The binder in this case covers a patch on a GNAT family acetyltransferase from Alcaligenaceae where helices lie beside an exposed strand. The helices present a largely nonpolar surface of leucine, isoleucine, alanine and proline, with a few charged groups, while the strand offers backbone groups for hydrogen bonding. The binder is a minibinder of 63 residues.

Target sequence: MFEYRLLSPADIGEICRLQEVCYSADFHESPRSLLAKVLAAPQSCFLACREGRAVAYILALPWKAGEPIALDSACCSIPQAADCMYIHDMAVGPSARGGGAGRQLLERVHAVAERLSLRRHCLVAVQGAASFWERHGFRRQEAGSGIDSCLARYGPDALYMERIVPQAAYGGPPDML

Starting binder sequence: MEEKLKEVREFVKELIEKGVSGLPVYFLILDAQGYYQYVAAVRYRDNDGNIKVNVMELGKVKA

Computed backbone of the complex, before any changes:
Amino acid sequence: MFEYRLLSPADIGEICRLQEVCYSADFHESPRSLLAKVLAAPQSCFLACREGRAVAYILALPWKAGEPIALDSACCSIPQAADCMYIHDMAVGPSARGGGAGRQLLERVHAVAERLSLRRHCLVAVQGAASFWERHGFRRQEAGSGIDSCLARYGPDALYMERIVPQAAYGGPPDML
Amino acid sequence: MEEKLKEVREFVKELIEKGVSGLPVYFLILDAQGYYQYVAAVRYRDNDGNIKVNVMELGKVKA
């Protein structure tokens, strides 16, 4: 059984440890880059824990569709006119695989997107993860010239994917960003 | 040390010029390689309404 909660600055070290085991070095971000995102979007980044230790995380930010977030930046700027919930990073450690942590983290981000009325959810899938995201309703999008240049920084296997939630599926009035 | 102080002063000066009224918040972060990294971070809303965070690395030491 995992405990789920919002990420805080105190958790950055655990995120660094998880990215070491889940991603090749090409995708690693510095502590300051990770901190910038958590501080910018403190209500949409989550951690899964077991016995007090982090086993999975998700970093999501209100963002602009079609504009993948740069890796390893010392700053983060949440646009006032955000039109999507962008899932920047998700890692599920080996000890948590098969336990539903990825789904549970994603559900928490989806609830935030609903509160913000962000019907478009976006991500860049790397390391062969596209089938996981397809099972969660994401579809590969046709690449435009701007998207292609951003994807080049993520490597040859990177796919930009989106999910659109019908407005009828969202309840009550949106929260402010 | 003196180079880092200059970098911090320029960081703060830039934020003041952008109208940020808050002070930097400092963090110590243990990275995956066993270093404590210490950083300064500022979170503010800019003139266009965007929420911005800037983070400056101040130094690191082996844990």
């Amino acid at each position: 059984m995992f405990e789920y909660r919002l990420l805080s600055p105190a958790d950055i070290g655990e995120i660094c440890r998880l990215q070491e085991v889940c991603y090749s070095a090409d995708f690693h971000e510095s502590p300051r880059s990770l901190l910038a995102k958590v501080l910018a979007a403190p209500q949409s980044c989550f951690l899964a824990c077991r016995e007090g230790r982090a086993v999975a995380y998700i970093l999501a930010l209100p963002w602009k569709a079609g504009e993948p977030i740069a890796l390893d930046s010392a700053c983060c700027s949440i646009p006032q006119a955000a039109d999507c919930m962008y899932i920047h990073d998700m890692a599920v450690g080996p000890s948590a695989r098969g336990g539903g942590a990825g789904r549970q983290l994603l559900e928490r981000v989806h609830a935030v997107a609903e509160r913000l009325s962000l019907r478009r959810h976006c991500l860049v899938a790397v390391q062969g993860a596209a089938s996981f995201w397809e099972r969660h309703g994401f579809r590969r999008q046709e690449a435009g010239s701007g998207i292609d240049s951003c994807l080049a920084r993520y490597g040859p296997d990177a796919l930009y994917m989106e999910r659109i939630v019908p407005q009828a599926a969202y309840g009550g009035p949106p929260d402010m960003l | 040390m003196e180079e880092k102080l200059k970098e911090v002063r320029e960081f703060v000066k830039e934020l003041i010029e952008k109208g940020v009224s808050g002070l930097p918040v400092y963090f110590l972060i243990l990275d995956a390689q066993g270093y404590y990294q210490y950083v300064a971070a500022v979170r503010y809303r800019d003139n266009d309404g965007n929420i911005k965070v800037n983070v400056m690395e101040l130094g690191k030491v082996k844990a």

At the start, the binder's first and second strands meet the target's helices, and its third strand pairs with the target's backbone from Ala74 to Ile78. Each mutant is made from the baseline, the best design so far, and compared with it. Edited residues always belong to the binder. Nothing here is measured in a laboratory: structures and outcomes alike are computer predictions.

## Ile29 to Tyr and Asn50 to Leu

Ile29, on the first strand, rests against the target's Ile12, Pro31 and Leu35. Asn50, on the third, touches target Pro79 and hydrogen bonds to the backbone of target Gln80. Following these edits, the binder is predicted to bind the target far more weakly.

The mutant has no reliable modelled position on the target. Tyrosine may crowd the helical surface, and leucine cannot make asparagine's side-chain hydrogen bond, but the two effects cannot be separated.

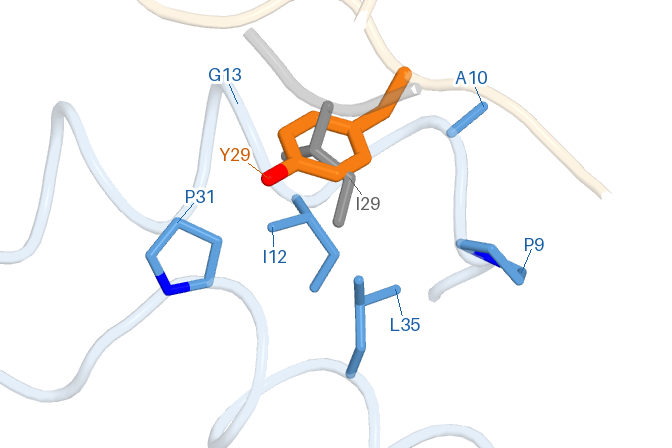
Ile29 to Tyr, with the old side chain gray, the new one orange, and target residues including Ile12, Pro31 and Leu35 blue. The close-ups each come from a single predicted structure, whose polar contacts are dashed; the text goes by what most predictions agree on, which may be fewer bonds.

## Gln33 to Asn and Gln37 to Tyr

Gln33, in a loop, hydrogen bonds to target Glu20, while Gln37, on the second strand, lies against target Pro31. With both edits, the computed affinity for the target falls steeply.

No dependable arrangement of the complex emerges. The shorter asparagine might not reach the glutamate, or the tyrosine ring might be too bulky beside the proline.

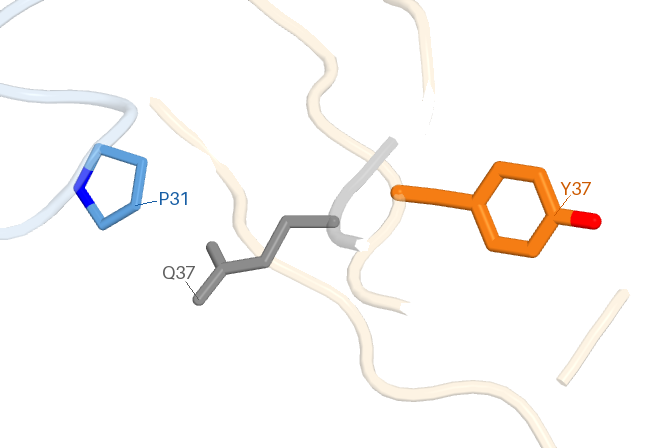
Gln37 to Tyr beside target Pro31, with the mutant laid onto the baseline's pose.

## Asp31 to Leu and Glu57 to Asp

Asp31, on the first strand, only grazes target Pro31, and Glu57, on the third, has similarly faint contact with target Arg32. Following these edits, the modelled complex is much less stable.

The binder's placement becomes uncertain, and such light original contacts do not explain so large a loss.

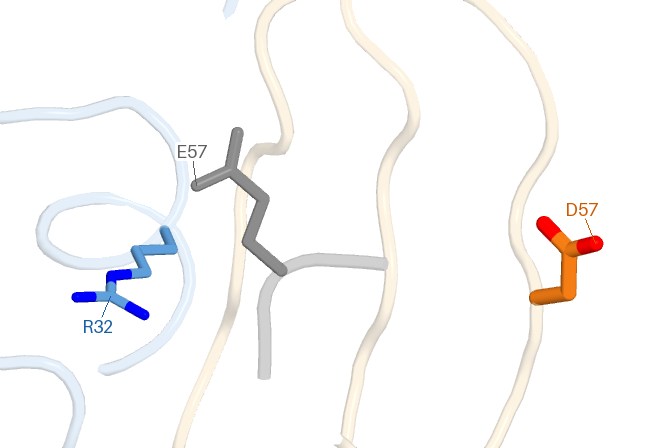
Glu57 to Asp near target Arg32, with the mutant superimposed on the baseline's pose.

## Arg43 to Ile and Ile51 to Thr

Arg43, on the second strand, hydrogen bonds to the backbone of target Leu39. Ile51, on the third, meets target Ile78 through both backbone pairing and packing. This mutant is predicted to show far weaker binding than the baseline.

Its contacts cannot be assigned with confidence. Isoleucine lacks arginine's side-chain hydrogen bond donors, and threonine offers less nonpolar surface than isoleucine, so either edit could contribute.

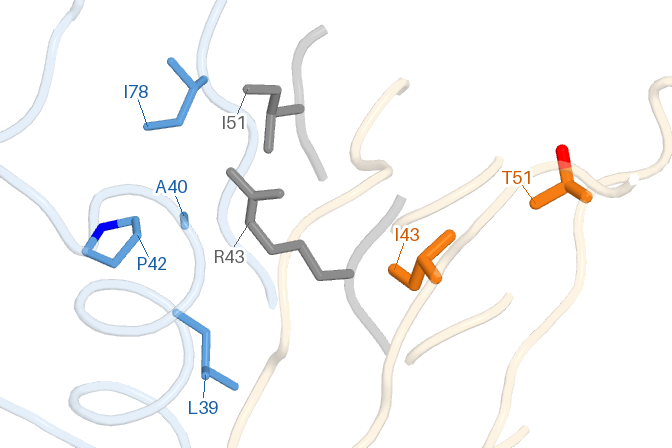
Arg43 to Ile and Ile51 to Thr, laid onto the baseline's pose, with target Leu39, Ala40, Pro42 and Ile78.

## Leu30 to His

Leu30, on the first strand, just brushes target Gly13. It would seem that histidine here leaves predicted affinity about where it was.

His30 makes the same glancing contact, which suggests that the position is too little buried in this arrangement for its polarity to matter. The edit is not kept.

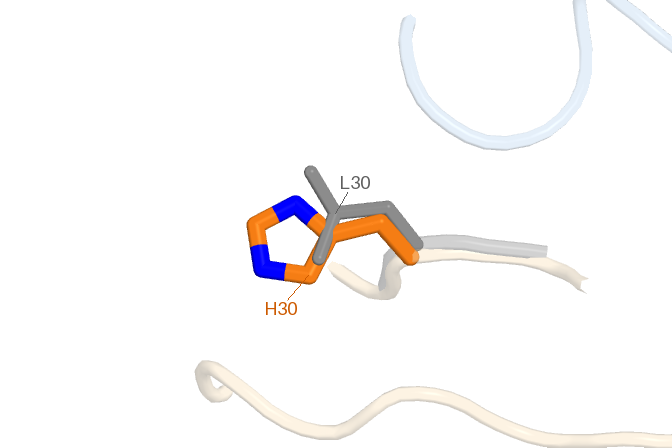
Leu30 to His, with no target residue close enough to be drawn.

## Gln37 to Phe and Val53 to Leu

Gln37 leans on target Pro31. Val53, on the third strand, fits against the target's Ala36, Leu39 and Ala40 while its backbone pairs with target Cys76. Following these edits, the binder is expected to bind much more weakly.

No clear binding mode is found. Both replacements add bulk, so crowding is plausible at either site.

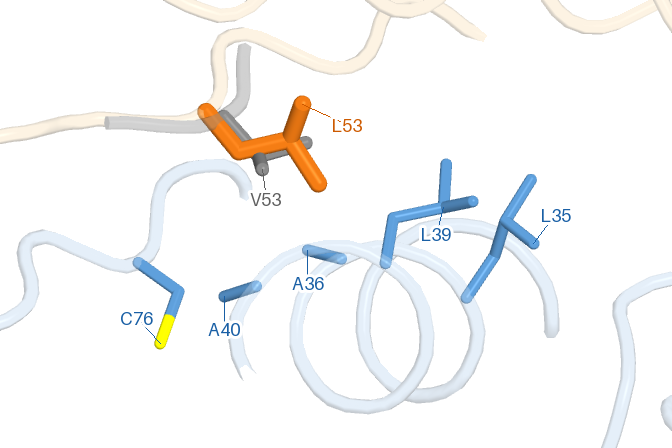
Val53 to Leu among target Leu35, Ala36, Leu39, Ala40 and Cys76.

## Val53 to Ile

This edit adds a single methylene group to the valine that bridges the target's helix, at Ala36, Leu39 and Ala40, and its strand, at Cys76. With isoleucine here, predicted affinity falls sharply.

The binder can no longer be placed reliably. Isoleucine shares valine's branching and its preference for strands, so size is the likelier cause. A snug space beside the helix would also fit the result for the mutant containing Leu53.

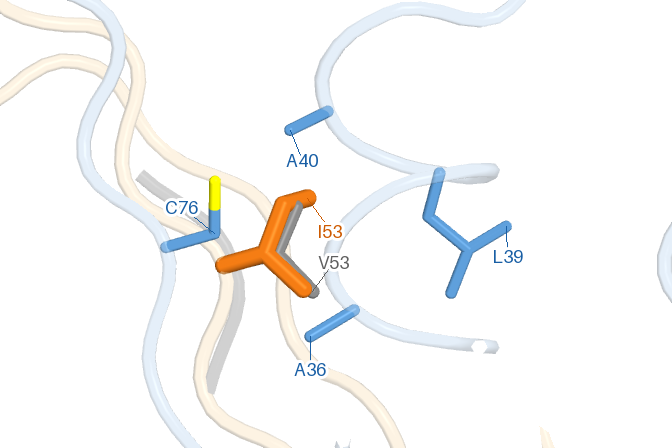
Val53 to Ile with target Ala36, Leu39, Ala40 and Cys76.

## Arg43 to Ala

Alanine removes most of the side chain that reaches the backbone of target Leu39. Following this edit, the complex is predicted to be far less stable.

The mutant has no well-defined bound position. Carbonyls near the end of a helix often lack partners within it, and arginine may anchor the binder by donating to such a group. The earlier isoleucine could not do this either.

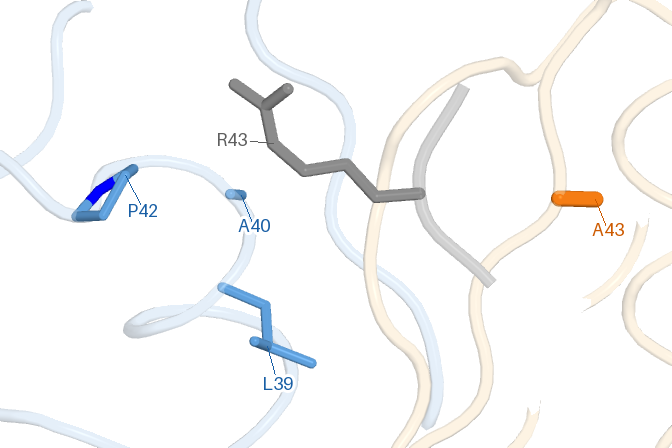
Arg43 to Ala, overlaid on the baseline's pose, near target Leu39, Ala40 and Pro42.

## Gln37 to Tyr

The glutamine lying against target Pro31 is now the only residue replaced. The mutant is expected to bind much more weakly than the baseline.

Its geometry is unresolved, but tyrosine alone is enough for a large loss. Aromatic rings often stack well on proline, yet every mutant with a ring at this position fares badly, perhaps because only a slimmer, flexible side chain fits.

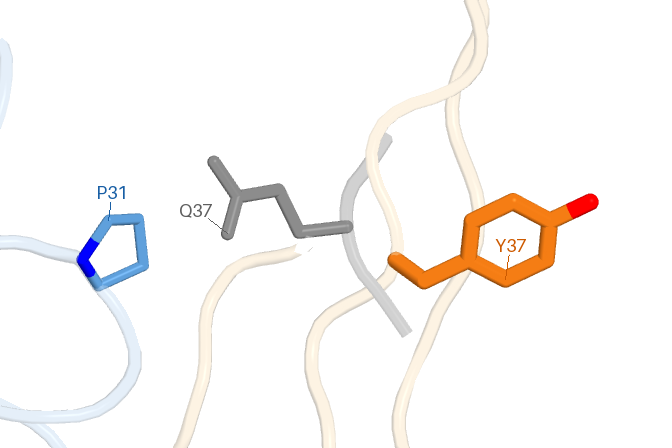
Gln37 to Tyr next to target Pro31, with the mutant placed in the baseline's pose.

## Pro24 to Ile and Asn54 to Phe

The baseline is still the starting design. Its Pro24, on the first strand, has no lasting contact with the target, and Asn54, on the third, skims target Ala74 and Cys75. It would seem that these edits leave predicted affinity far higher, and both pass into the new baseline.

Phe54 settles against target Cys75, while Ile24 makes no consistent contact. Along the first strand, the binder's Phe27 gives up the target's Pro9, Leu35 and Leu39. In its place, binder Tyr26 meets target Leu39, binder Leu28 meets target Leu35, and binder Leu30 meets target Pro31.

Neighbouring side chains on a strand point in opposite directions, so this exchange suggests that the strand now presents its other face. Removing proline may allow that rearrangement, and phenylalanine may add useful nonpolar packing, but neither edit is tested alone.

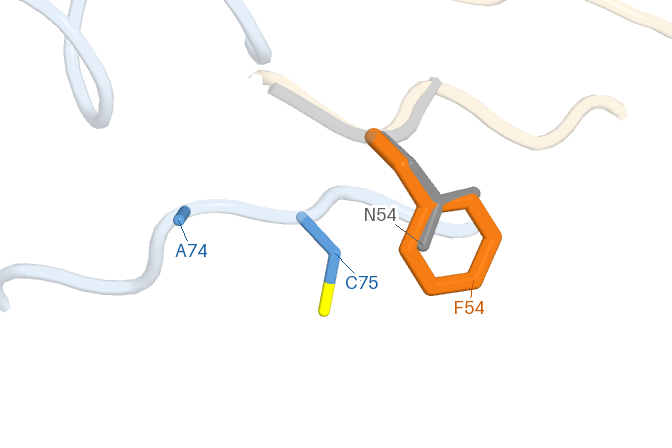
Asn54 to Phe beside target Ala74 and Cys75.

## Arg43 to Val and Glu57 to Leu

In the new baseline, Arg43 still bonds to the backbone of target Leu39, and Glu57 is barely within reach of target Arg32. Following these edits, the binder is predicted to hold the target far more weakly.

No trustworthy structure of the complex results. Loss of the arginine's hydrogen bond would agree with earlier mutants, although Leu57 may contribute.

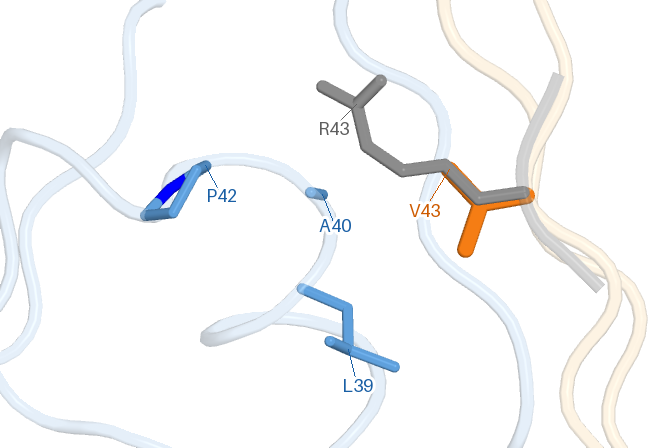
Arg43 to Val, superimposed on the baseline's pose, with target Leu39, Ala40 and Pro42.

## Gly59 to Glu

Gly59 lies far along the third strand and has no regular partner on the target. With glutamate here, computed affinity stays about where it was.

Glu59 finds no steady partner either, although binder Glu57 now forms a salt bridge with target Arg32. Exposed ion pairs often gain little over hydration of the separate charges, which may be the case here. The baseline is unchanged.

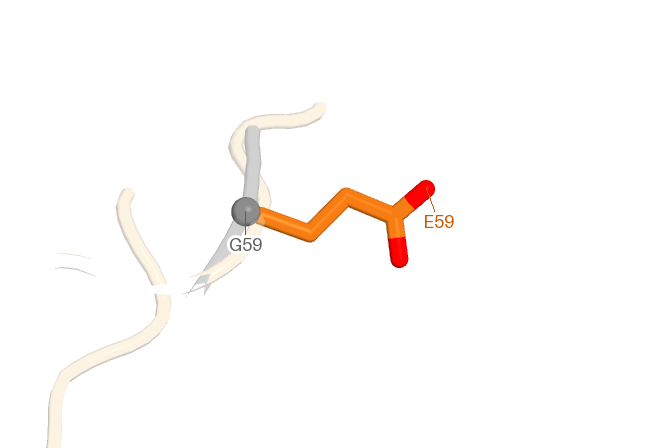
Gly59 to Glu, with no target residue near enough to appear.

## Arg43 to Val

Valine replaces the arginine bonded to the backbone of target Leu39, this time with binder Glu57 intact. Following this edit, the modelled complex is much less stable.

Again the binder finds no definite placement. Every mutant with alanine, valine or isoleucine here suffers, which points to a need for reach and hydrogen bond donation, and possibly for positive charge.

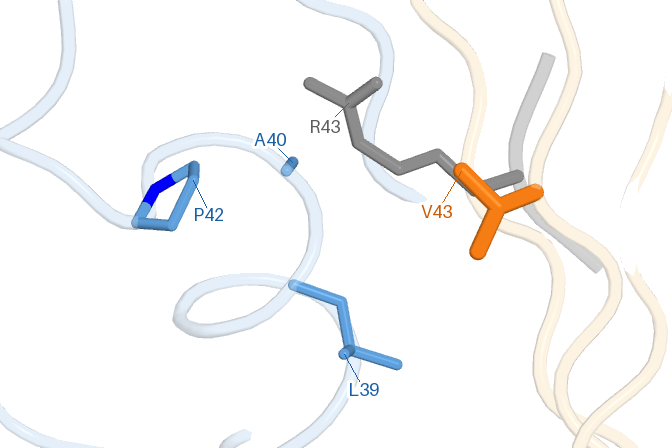
Arg43 to Val near target Leu39, Ala40 and Pro42.

## Val55 to Tyr

Val55, on the third strand, nestles against the target's Arg32, Leu35 and Ala36 and pairs its backbone with target Ala74. The tyrosine mutant is predicted to show far weaker binding than the baseline.

Tyr55 still touches target Arg32 and Leu35 but loses target Ala36 and the backbone bond. Binder Leu30 comes away from target Pro31 and Leu35, and binder Ile51 stops packing against target Ile78, although binder Arg43 gains a bond to the backbone of target Ala40. The large ring probably wedges the sheet out of position.

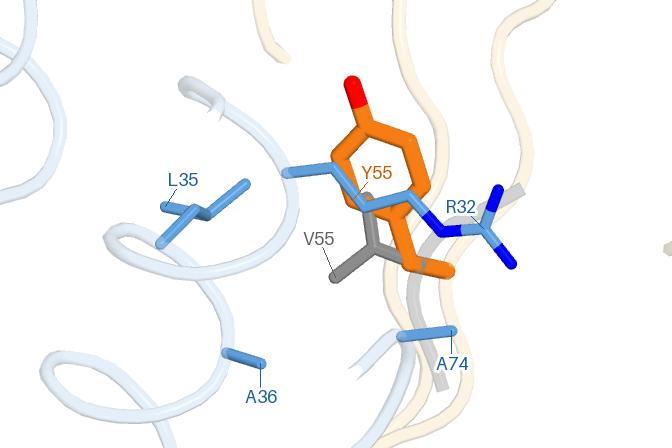
Val55 to Tyr with target Arg32, Leu35, Ala36 and Ala74.

## Lys52 to Arg and Phe54 to Tyr

On the third strand, Lys52 lies against target Ser77 and Phe54 against target Cys75. These edits appear to leave predicted affinity roughly where it was.

Both contacts persist, Arg52 adds a hydrogen bond to the serine, and binder Gln33 picks up target Arg17. The similar side chains seem to do much the same work as the originals, and neither edit is carried forward.

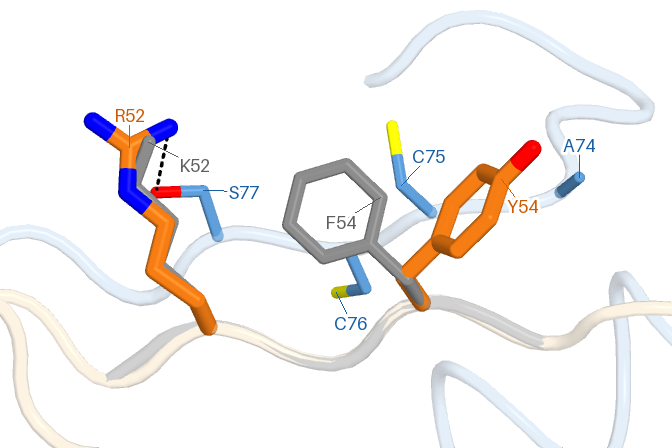
Lys52 to Arg and Phe54 to Tyr along target Ala74, Cys75, Cys76 and Ser77.

## Tyr26 to Phe and Gln33 to Glu

Tyr26, on the first strand, covers target Leu39, and the loop residue Gln33 now rests on target Cys16. Following these edits, the binder is predicted to bind far more weakly.

Neither new residue keeps a stable contact. The binder's Leu28 and Leu30 lose packing, while its Phe27 returns to the target's Pro9, Leu35 and Leu39, as though the strand has reverted to its starting arrangement. The missing hydroxyl could be responsible, as could a new negative charge near target Glu20.

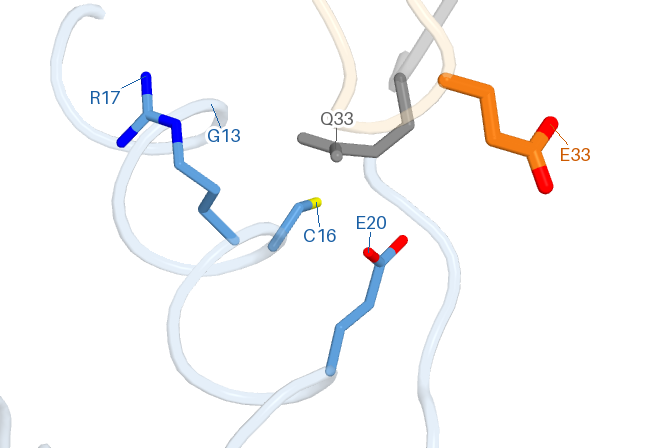
Gln33 to Glu with target Gly13, Cys16, Arg17 and Glu20.

## Asp31 to Asn

In this baseline, Asp31 sits against target Gly13. Asparagine keeps its shape but removes its charge. With this edit, predicted affinity rises, and the mutant becomes the baseline.

Asn31 itself only grazes the glycine, but the binder's Ala32, Gln33 and Gln37 all gain contact with target Pro31. A neutral amide is less costly to shield from water than a carboxylate, which may let the adjoining loop settle closer.

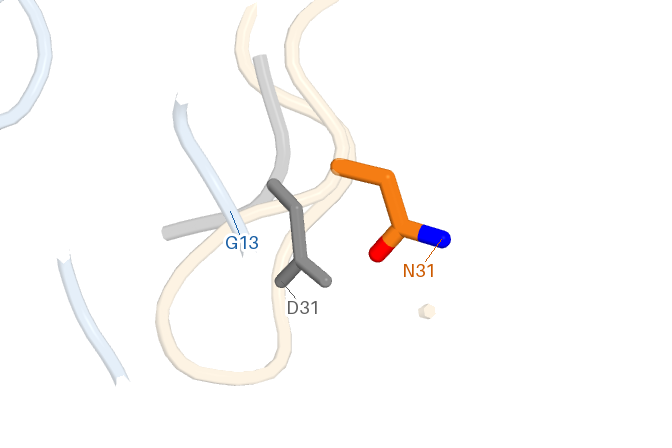
Asp31 to Asn beside target Gly13.

## Leu30 to Gln and Lys52 to Arg

Leu30 now lies among the target's Ile12, Pro31 and Leu35, and Lys52 touches target Ser77. Following these edits, the computed complex is less stable, so the baseline stands.

Gln30 scarcely reaches the nonpolar patch. Binder Ala32 and Gln33 lose target Pro31, and Gln33 also loses target Cys16, while Arg52 hydrogen bonds to the serine. Since arginine was tolerated in an earlier pairing, the polar glutamine is the likelier cause, though it is not isolated. Histidine was harmless at position 30 only in a design where that position did not yet engage this patch.

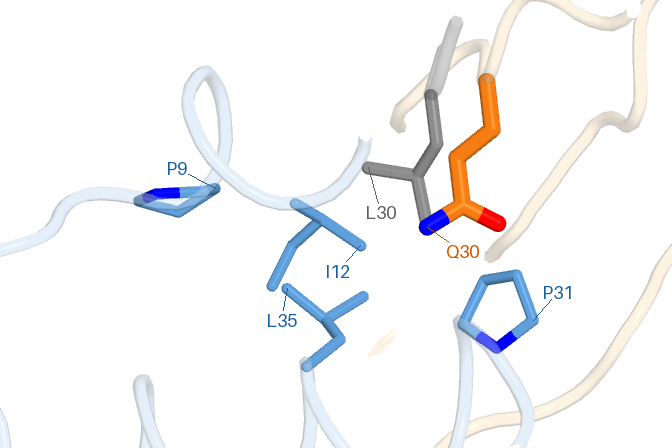
Leu30 to Gln with target Pro9, Ile12, Pro31 and Leu35.

## What the target favors

The best design carries Pro24 to Ile, Asp31 to Asn and Asn54 to Phe. It is predicted to bind far better than the starting design, with a confidently modelled interface.

Final binder sequence: MEEKLKEVREFVKELIEKGVSGLIVYFLILNAQGYYQYVAAVRYRDNDGNIKVFVMELGKVKA

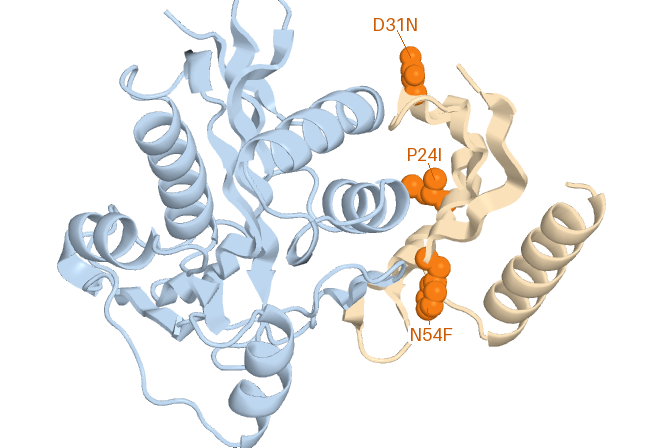
The whole final complex, with the target pale blue, the binder pale orange, and the side chains that differ from the start as orange spheres.

The predictions favor a binder that pairs one strand with the target's strand and lays closely fitted side chains on the helices. Binder Ile51, Val53 and Val55 supply the backbone pairing, with small, branched valines preferred at the latter two sites. Between them, position 52 accepts lysine or arginine, and position 54 accepts phenylalanine or tyrosine against target Cys75. Position 43 calls for arginine, a long donor that reaches the backbone of target Leu39.

On the helical patch, the favored arrangement uses the nonpolar surfaces of binder Tyr26, Leu28 and Leu30, and it appears when Ile24 and Phe54 are introduced together. Neutral asparagine is preferred to aspartate at binder position 31, with the binder's Ala32, Gln33 and Gln37 gathered around target Pro31.

The predictions argue against extra bulk at binder positions 53 and 55, aromatic rings at 37, and short nonpolar residues at 43. Less certainly, because the edits come in pairs, they also disfavor a polar residue at 30 once it faces the helices, and the combination of Phe26 with Glu33.